# Designing a nanobody against nitrogen regulatory protein P-II

Target, nitrogen regulatory protein P-II: MKLVTAVIKPFKLDEVREALSALGVQGLTVTEVKGFGRQKGQTEIYRGAEYMVSFLPKVKLEVAITDNLVDQVVEAITKTAQTGKIGDGKIFVLDVSQAVRIRTGETGDDAL

Starting nanobody, numbered sequentially rather than by an antibody scheme: EVQLVESGGGLVQAGGSLRLSCVASGIDIADHFLAWYRQPPGNERDWVATITPTFINYADSVKGRFTVSRDNAKNTLYLQMNSLEPEDTATYYCWDLDVNIWGQGTLVTVSS

Computed backbone of the complex, before any changes:
Amino acid sequence: MKLVTAVIKPFKLDEVREALSALGVQGLTVTEVKGFGRQKGQTEIYRGAEYMVSFLPKVKLEVAITDNLVDQVVEAITKTAQTGKIGDGKIFVLDVSQAVRIRTGETGDDAL
Amino acid sequence: EVQLVESGGGLVQAGGSLRLSCVASGIDIADHFLAWYRQPPGNERDWVATITPTFINYADSVKGRFTVSRDNAKNTLYLQMNSLEPEDTATYYCWDLDVNIWGQGTLVTVSS
Repeated sequence: MKLVTAVIKPFKLDEVREALSALGVQGLTVTEVKGFGRQKGQTEIYRGAEYMVSFLPKVKLEVAITDNLVDQVVEAITKTAQTGKIGDGKIFVLDVSQAVRIRTGETGDDAL
Repeated sequence: EVQLVESGGGLVQAGGSLRLSCVASGIDIADHFLAWYRQPPGNERDWVATITPTFINYADSVKGRFTVSRDNAKNTLYLQMNSLEPEDTATYYCWDLDVNIWGQGTLVTVSS
């Protein structure tokens, strides 16, 4: 079991969600965040103002999946979230040592 | 202009078979993520099947009865539907995830 976490541009959320749905992925957690990172033309043209502009709205999505879906999920998020511009975000894939469905106590892949 | 055109729908008796085709023009679909969806009368569009270069998945309701395939030489996506049931009555759409383009749909009616 893996946890896929991605920070993406907010306007890409619906397209990413549709792509994941088409892979059979149904559970998705979304968190509104602000990202700071390297930007195209992040010269200090806006050191004060760019400091305020450098924290941009992003969404973080998280989905727990079986190991066999990881490559497809990563590719689907990449294809749909990508614009080719700075700020497209990143995907991290984390091992899940334990998963428990709160309602039933089911564990591992059965908790999905 | 990029287009997806579905064909092969029609009236069929329960237990019968149909093969749907989705022909792409204006793009090469060989490396694309492709899907079939269906919309039953008066209902929302439901996912049916997805095919990528390395992965195939089906909705639980069609597993074992439907087979998705592609012929890259003909730039065509297929859906072989066997053991059709009245619940399979819907307009069937193909979707290219990579370019986010839908076809116009082909109607399948399964009579008892």

Every structure and binding outcome here comes from prediction, and none has been measured.

## The loops around the target's Gln72 and Lys79

The first design mutates Phe33 to Tyr in CDR1 and Leu97 to Pro in CDR3. In terms of predicted binding, it is a step backward from the starting nanobody, which remains the working design. Phe33 rests against the target's Glu75, Ala76 and Lys79, and Leu97 against its Ala19, Lys79 and Thr80. The mutant has no reliable placement, perhaps because the added hydroxyl or the rigid proline disturbs this packing.

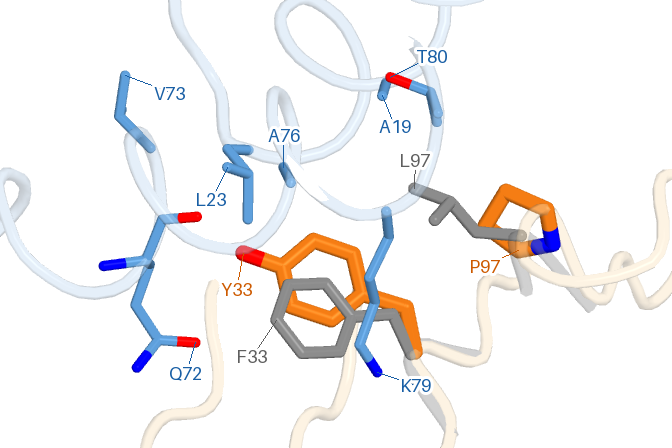
Phe33 to Tyr and Leu97 to Pro, overlaid on the earlier pose near the target's Ala19, Ala76 and Lys79, with old side chains gray, new ones orange and target residues blue. In every panel, a dashed line is a polar contact in that particular model; only those that persist from model to model count as bonds in the text.

With His32 to Ile in CDR1 and Thr50 to Asn in CDR2, modelled binding is impaired. His32 only grazes the target's Lys79, but Thr50 hydrogen-bonds to the backbone of its Ala22. The pose becomes uncertain, possibly because asparagine holds its polar group at a different distance.

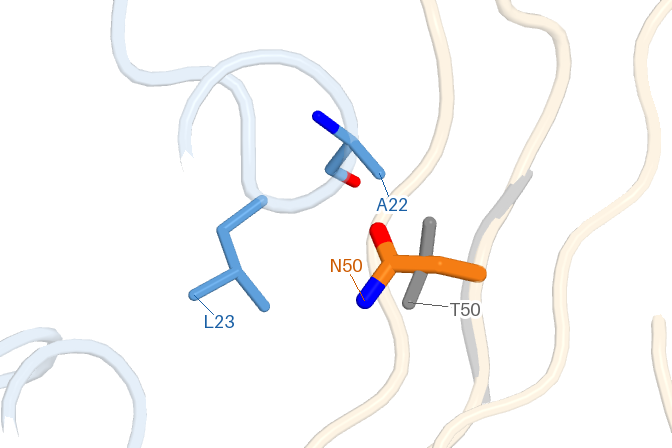
Thr50 to Asn, overlaid on the earlier pose by the target's Ala22 and Leu23.

As far as predicted binding goes, pairing Phe33 to Tyr with Thr52 to Ala is detrimental. Thr52, in CDR2, touches and hydrogen-bonds to the target's Gln72, and alanine lacks the hydroxyl for that bond. No dependable complex emerges, though either mutation could be responsible.

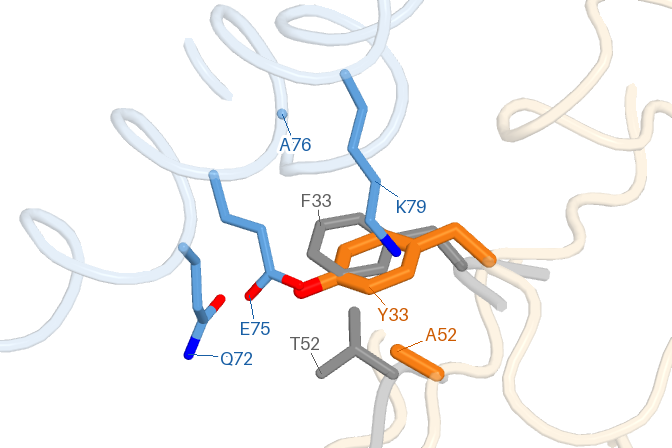
Phe33 to Tyr and Thr52 to Ala beside the target's Gln72, Glu75 and Lys79.

Mutating Asp31 to Val in CDR1 and Thr52 to Asp also sets computed binding back. Asp31 bonds to the target's Lys79 through backbone, which valine could in principle preserve. Asp52 would bring negative charge near the target's Glu75, which may help explain why the pose is unresolved.

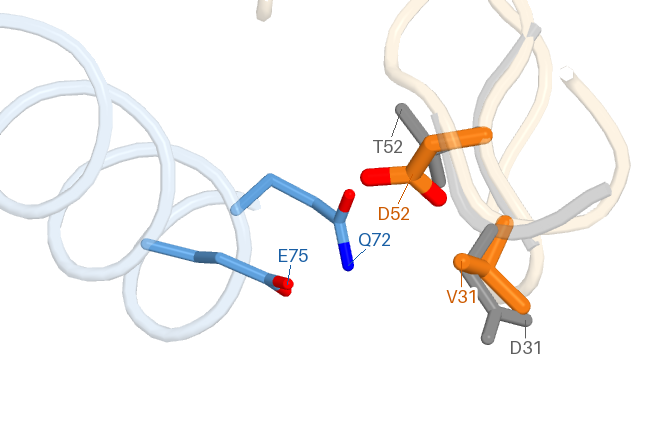
Thr52 to Asp and Asp31 to Val, overlaid on the earlier pose by the target's Gln72 and Glu75.

Combining Phe33 to Tyr with Asp98 to Glu in CDR3 impairs predicted binding. Asp98 forms a salt bridge with the target's Lys79, and glutamate keeps the charge but lengthens its reach. As in every design with Tyr33, the placement is doubtful, although tyrosine is never tested alone.

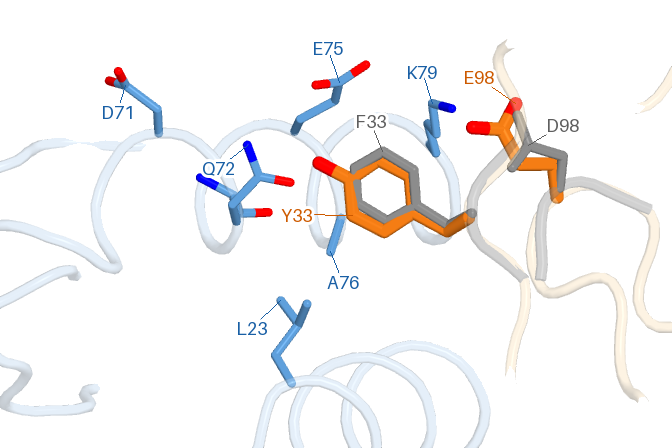
Phe33 to Tyr and Asp98 to Glu, overlaid on the earlier pose near the target's Glu75, Ala76 and Lys79.

For modelled binding, Phe33 to Trp together with Phe55 to Asn in CDR2 is highly beneficial, and this becomes the working design. Trp33 keeps the old ring's contacts and also reaches the target's Leu23, as does framework Trp47 now. Asn55 gives up the target's Leu23 and Leu69 but still touches its Gln72.

The hydrogen bonds shift too: Thr52 and Thr54 release the target's Gln72, and Asn57 moves to it from the backbone of the target's Leu23. The broader tryptophan ring plausibly covers the nonpolar surface better, but its share of the gain cannot be separated from that of Asn55.

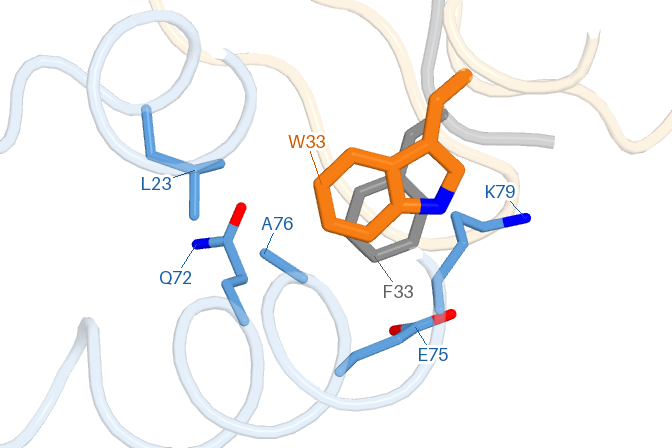
Phe33 to Trp among the target's Leu23, Glu75, Ala76 and Lys79.

## CDR2 and CDR3 along the target's helices

The next design takes Asn55 to Ala and Asn57 to Trp, both in CDR2. In predicted binding it falls far behind the working design. Both asparagines meet the target's Gln72, and the mutant cannot be placed with confidence. Trading the hydrogen bond of Asn57 for a very bulky ring may contribute.

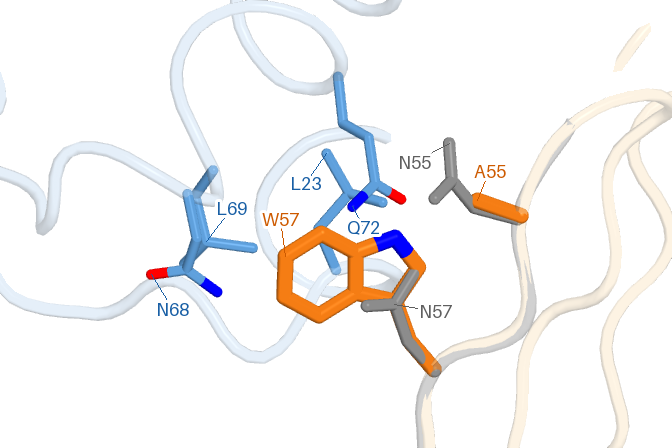
Asn57 to Trp and Asn55 to Ala, overlaid on the earlier pose near the target's Leu23, Leu69 and Gln72.

Under Asn55 to Ser and Trp95 to Phe, computed binding is severely impaired. Trp95, in CDR3, lies against the target's Glu18, while Asn55 touches its Gln72. No clear pose survives, perhaps because both smaller side chains leave gaps.

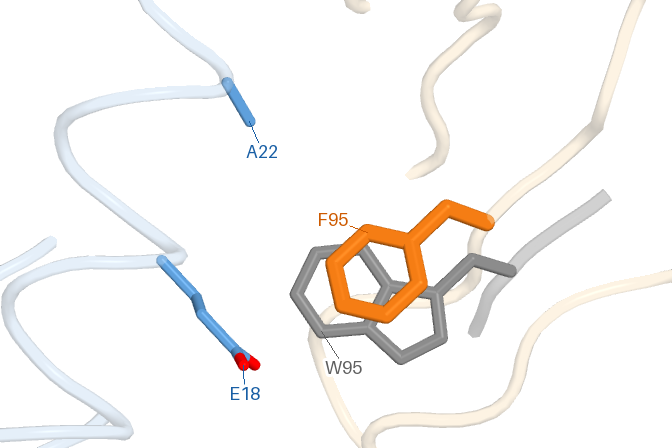
Trp95 to Phe beside the target's Glu18 and Ala22.

As far as predicted binding goes, Asn55 to Leu with Leu97 to Ile is strongly detrimental. Leu97 now sits against the target's Ala19 and Lys79. Isoleucine is just as nonpolar but branches closer to the backbone, so shape may matter here. The uncertain pose could equally reflect Leu55 meeting the target's polar Gln72.

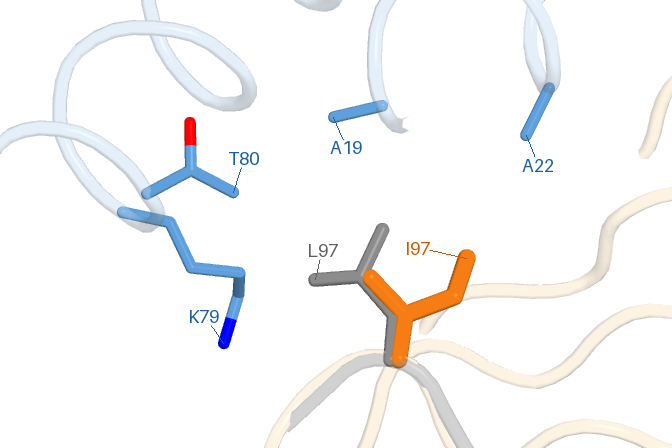
Leu97 to Ile, overlaid on the earlier pose near the target's Ala19, Lys79 and Thr80.

In terms of modelled binding, Leu97 to Phe with Asp98 to Ser is a large step backward. Serine cannot form the salt bridge to the target's Lys79, and a rigid ring may fit poorly against its Ala19. The prediction offers no trustworthy complex to distinguish these explanations.

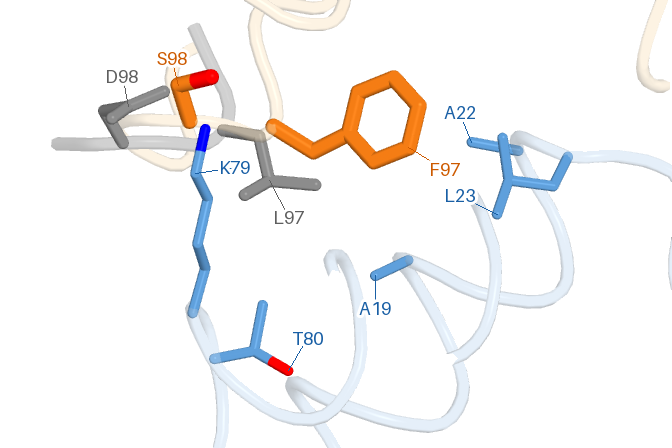
Leu97 to Phe and Asp98 to Ser near the target's Ala19, Lys79 and Thr80.

With Asn57 to Gly and Leu97 to Pro, predicted binding suffers badly. Glycine removes the side chain that bonds to the target's Gln72, while proline offers less reach toward its Ala19 and constrains CDR3. Either could account for the unsettled pose.

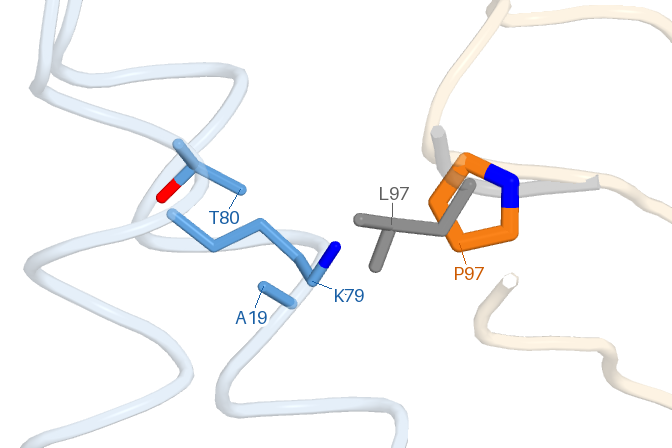
Leu97 to Pro, overlaid on the earlier pose by the target's Ala19, Lys79 and Thr80.

For computed binding, Thr50 to Asp with Leu97 to Tyr is very harmful, and the placement is again unreliable. Aspartate normally cannot donate a hydrogen bond, so it may fail to replace Thr50 at the backbone of the target's Ala22. Tyrosine also puts a large ring where leucine meets the target's Ala19.

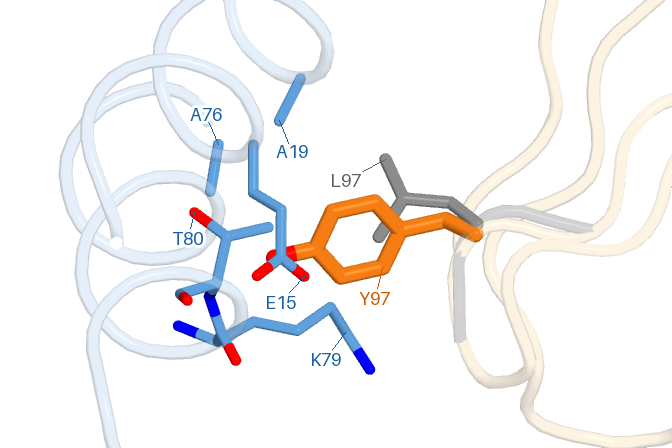
Leu97 to Tyr, overlaid on the earlier pose near the target's Ala19, Ala76 and Lys79.

## CDR1 and its neighbors near the target's Glu75

Mutating Ala30 to Ser and Trp33 back to Phe is a major loss in predicted binding. Ala30 has no lasting contact with the target, whereas Trp33 spans the target's Leu23, Glu75, Ala76 and Lys79. The loss of a credible pose therefore suggests that the larger ring matters, at least alongside Asn55, though an effect of Ser30 remains possible.

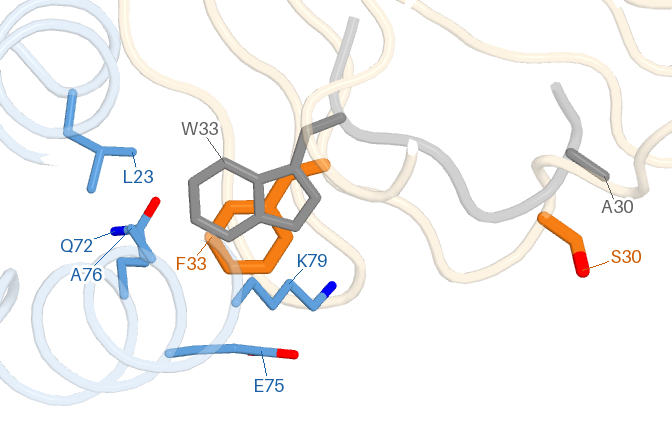
Trp33 to Phe and Ala30 to Ser, with the target's Leu23, Glu75, Ala76 and Lys79.

Under Asp31 to Asn and Thr54 to Asn, modelled binding is improved, and both mutations join the working design. Position 31 has no persistent target contact before or after. In CDR2, Thr54 brushes the target's Glu75, while Asn54 makes no stable contact. The contacts do not explain this gain.

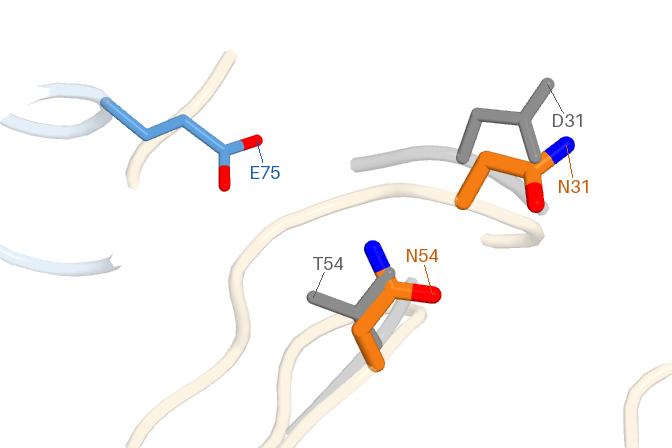
Thr54 to Asn and Asp31 to Asn, with the target's Glu75.

As far as predicted binding goes, Asn57 to Leu with Leu97 to Ala is sharply detrimental. Leu57 cannot hydrogen-bond to the target's Gln72, and alanine removes most of the side chain lying against its Ala19 and Lys79. The pose is indeterminate, consistent with the other replacements of Leu97.

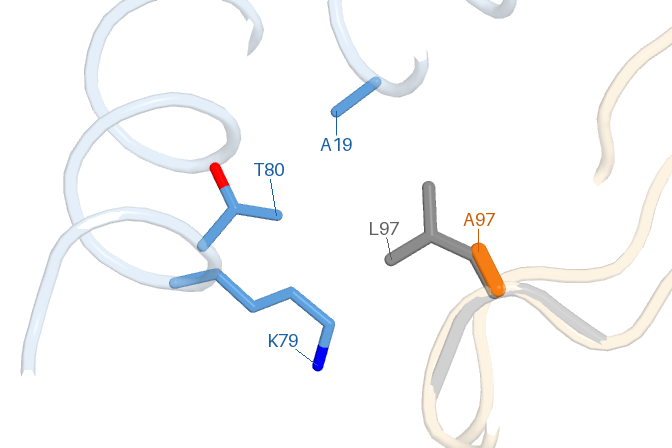
Leu97 to Ala, overlaid on the earlier pose near the target's Ala19, Lys79 and Thr80.

In computed binding, Leu97 to Ser with Asp98 to Leu is far below the working design. A small polar group now takes the nonpolar position at the target's Ala19, and an uncharged one replaces the partner of its Lys79. This mismatch probably explains why no convincing complex forms.

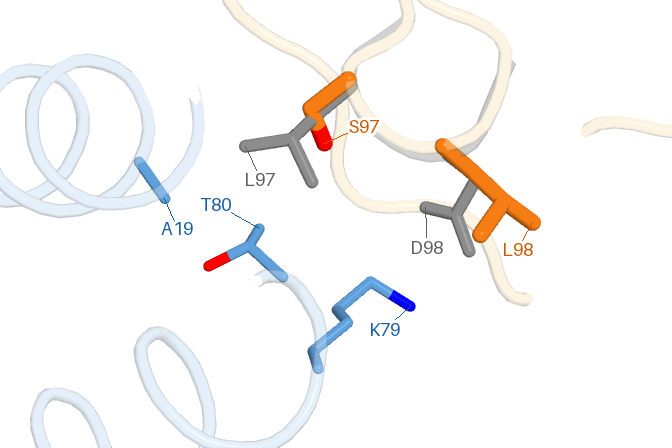
Leu97 to Ser and Asp98 to Leu, overlaid on the earlier pose by the target's Ala19 and Lys79.

## The surface around the target's Leu23

With Asn55 back to Phe and Asn57 to Val, predicted binding is improved, and this becomes the working design. Phe55 keeps contact with the target's Gln72 and adds its Leu23. Val57 gives up the hydrogen bond to that glutamine and settles against the same leucine. Meanwhile Trp33 leaves the target's Leu23, and Asn54 gains a hydrogen bond to its Glu75.

Nonpolar cover of this leucine appears to be worth more than the lost bond. Earlier nonpolar replacements at 55 and 57 fare poorly with other partners, so the benefit may depend on this particular pairing.

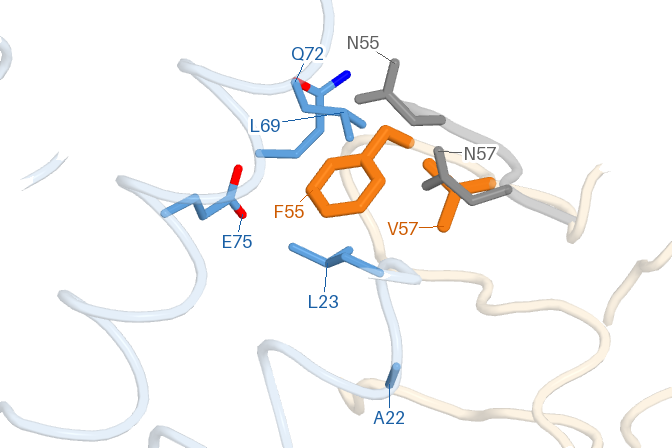
Asn55 to Phe and Asn57 to Val near the target's Leu23, Gln72 and Glu75.

For modelled binding, Val57 to Phe with Asn100 to Arg in CDR3 is detrimental. Phe57 retains the target's Leu23 and reaches its Leu69. Where Asn100 only skims the target's Glu18, Arg100 forms a salt bridge with it and touches its Glu15. Leu97 also picks up the target's Glu18. These additions leave the decline unexplained, and show that more contacts need not mean a better design.

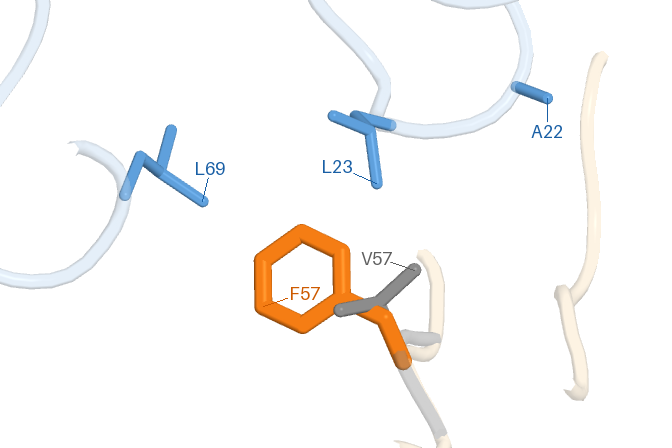
Val57 to Phe beside the target's Ala22, Leu23 and Leu69.

In terms of predicted binding, Trp33 to Lys with Asn54 to Lys is a large step backward. Lysine might seem suited to the target's Glu75, which both original residues touch, yet no secure pose results. Lys33 likely sacrifices the broad packing against the target's Ala76 and Lys79 while bringing like charges together, and Lys54 may not reproduce the asparagine's hydrogen bond.

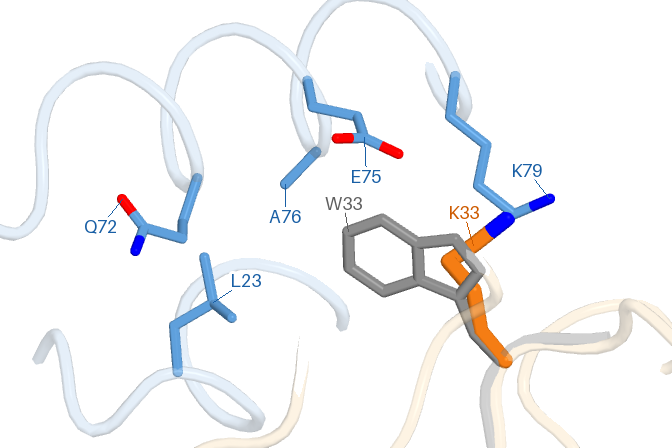
Trp33 to Lys, overlaid on the earlier pose near the target's Glu75, Ala76 and Lys79.

## The interface as a whole

The best design carries Asp31 to Asn, Phe33 to Trp, Thr54 to Asn and Asn57 to Val, with Phe55 restored. It has a confidently modelled interface and is predicted to bind far better than the starting nanobody.

Its sequence is: EVQLVESGGGLVQAGGSLRLSCVASGIDIANHWLAWYRQPPGNERDWVATITPNFIVYADSVKGRFTVSRDNAKNTLYLQMNSLEPEDTATYYCWDLDVNIWGQGTLVTVSS

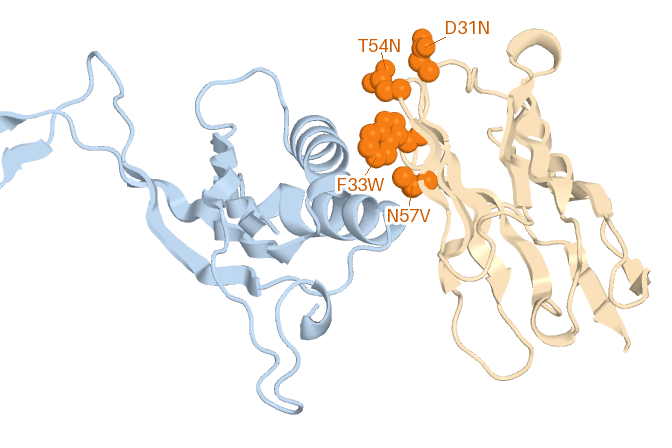
The whole final complex, with the target pale blue, the nanobody pale orange and side chains that differ from the start as orange spheres.

The predictions favor a binder that covers the target's helical face with well-fitted nonpolar side chains. Trp33 supplies a broad ring against the target's Glu75, Ala76 and Lys79, while Trp47, Phe55 and Val57 surround its Leu23. In CDR3, Trp95 lies on the target's Glu18 and Leu97 on its Ala19.

The favored polar contacts are hydrogen bonds from Trp47 and Thr50 to the backbone of the target's Ala22, another from Asn54 to its Glu75, and the salt bridge from Asp98 to its Lys79.

The predictions discourage smaller or charged residues at binder position 33, rings at 57, and replacement of Thr50, Trp95, Leu97 or Asp98, even by close relatives. Because every mutation is tested in a pair, these preferences are firmest where the same pattern recurs with different partners, as it does for Leu97.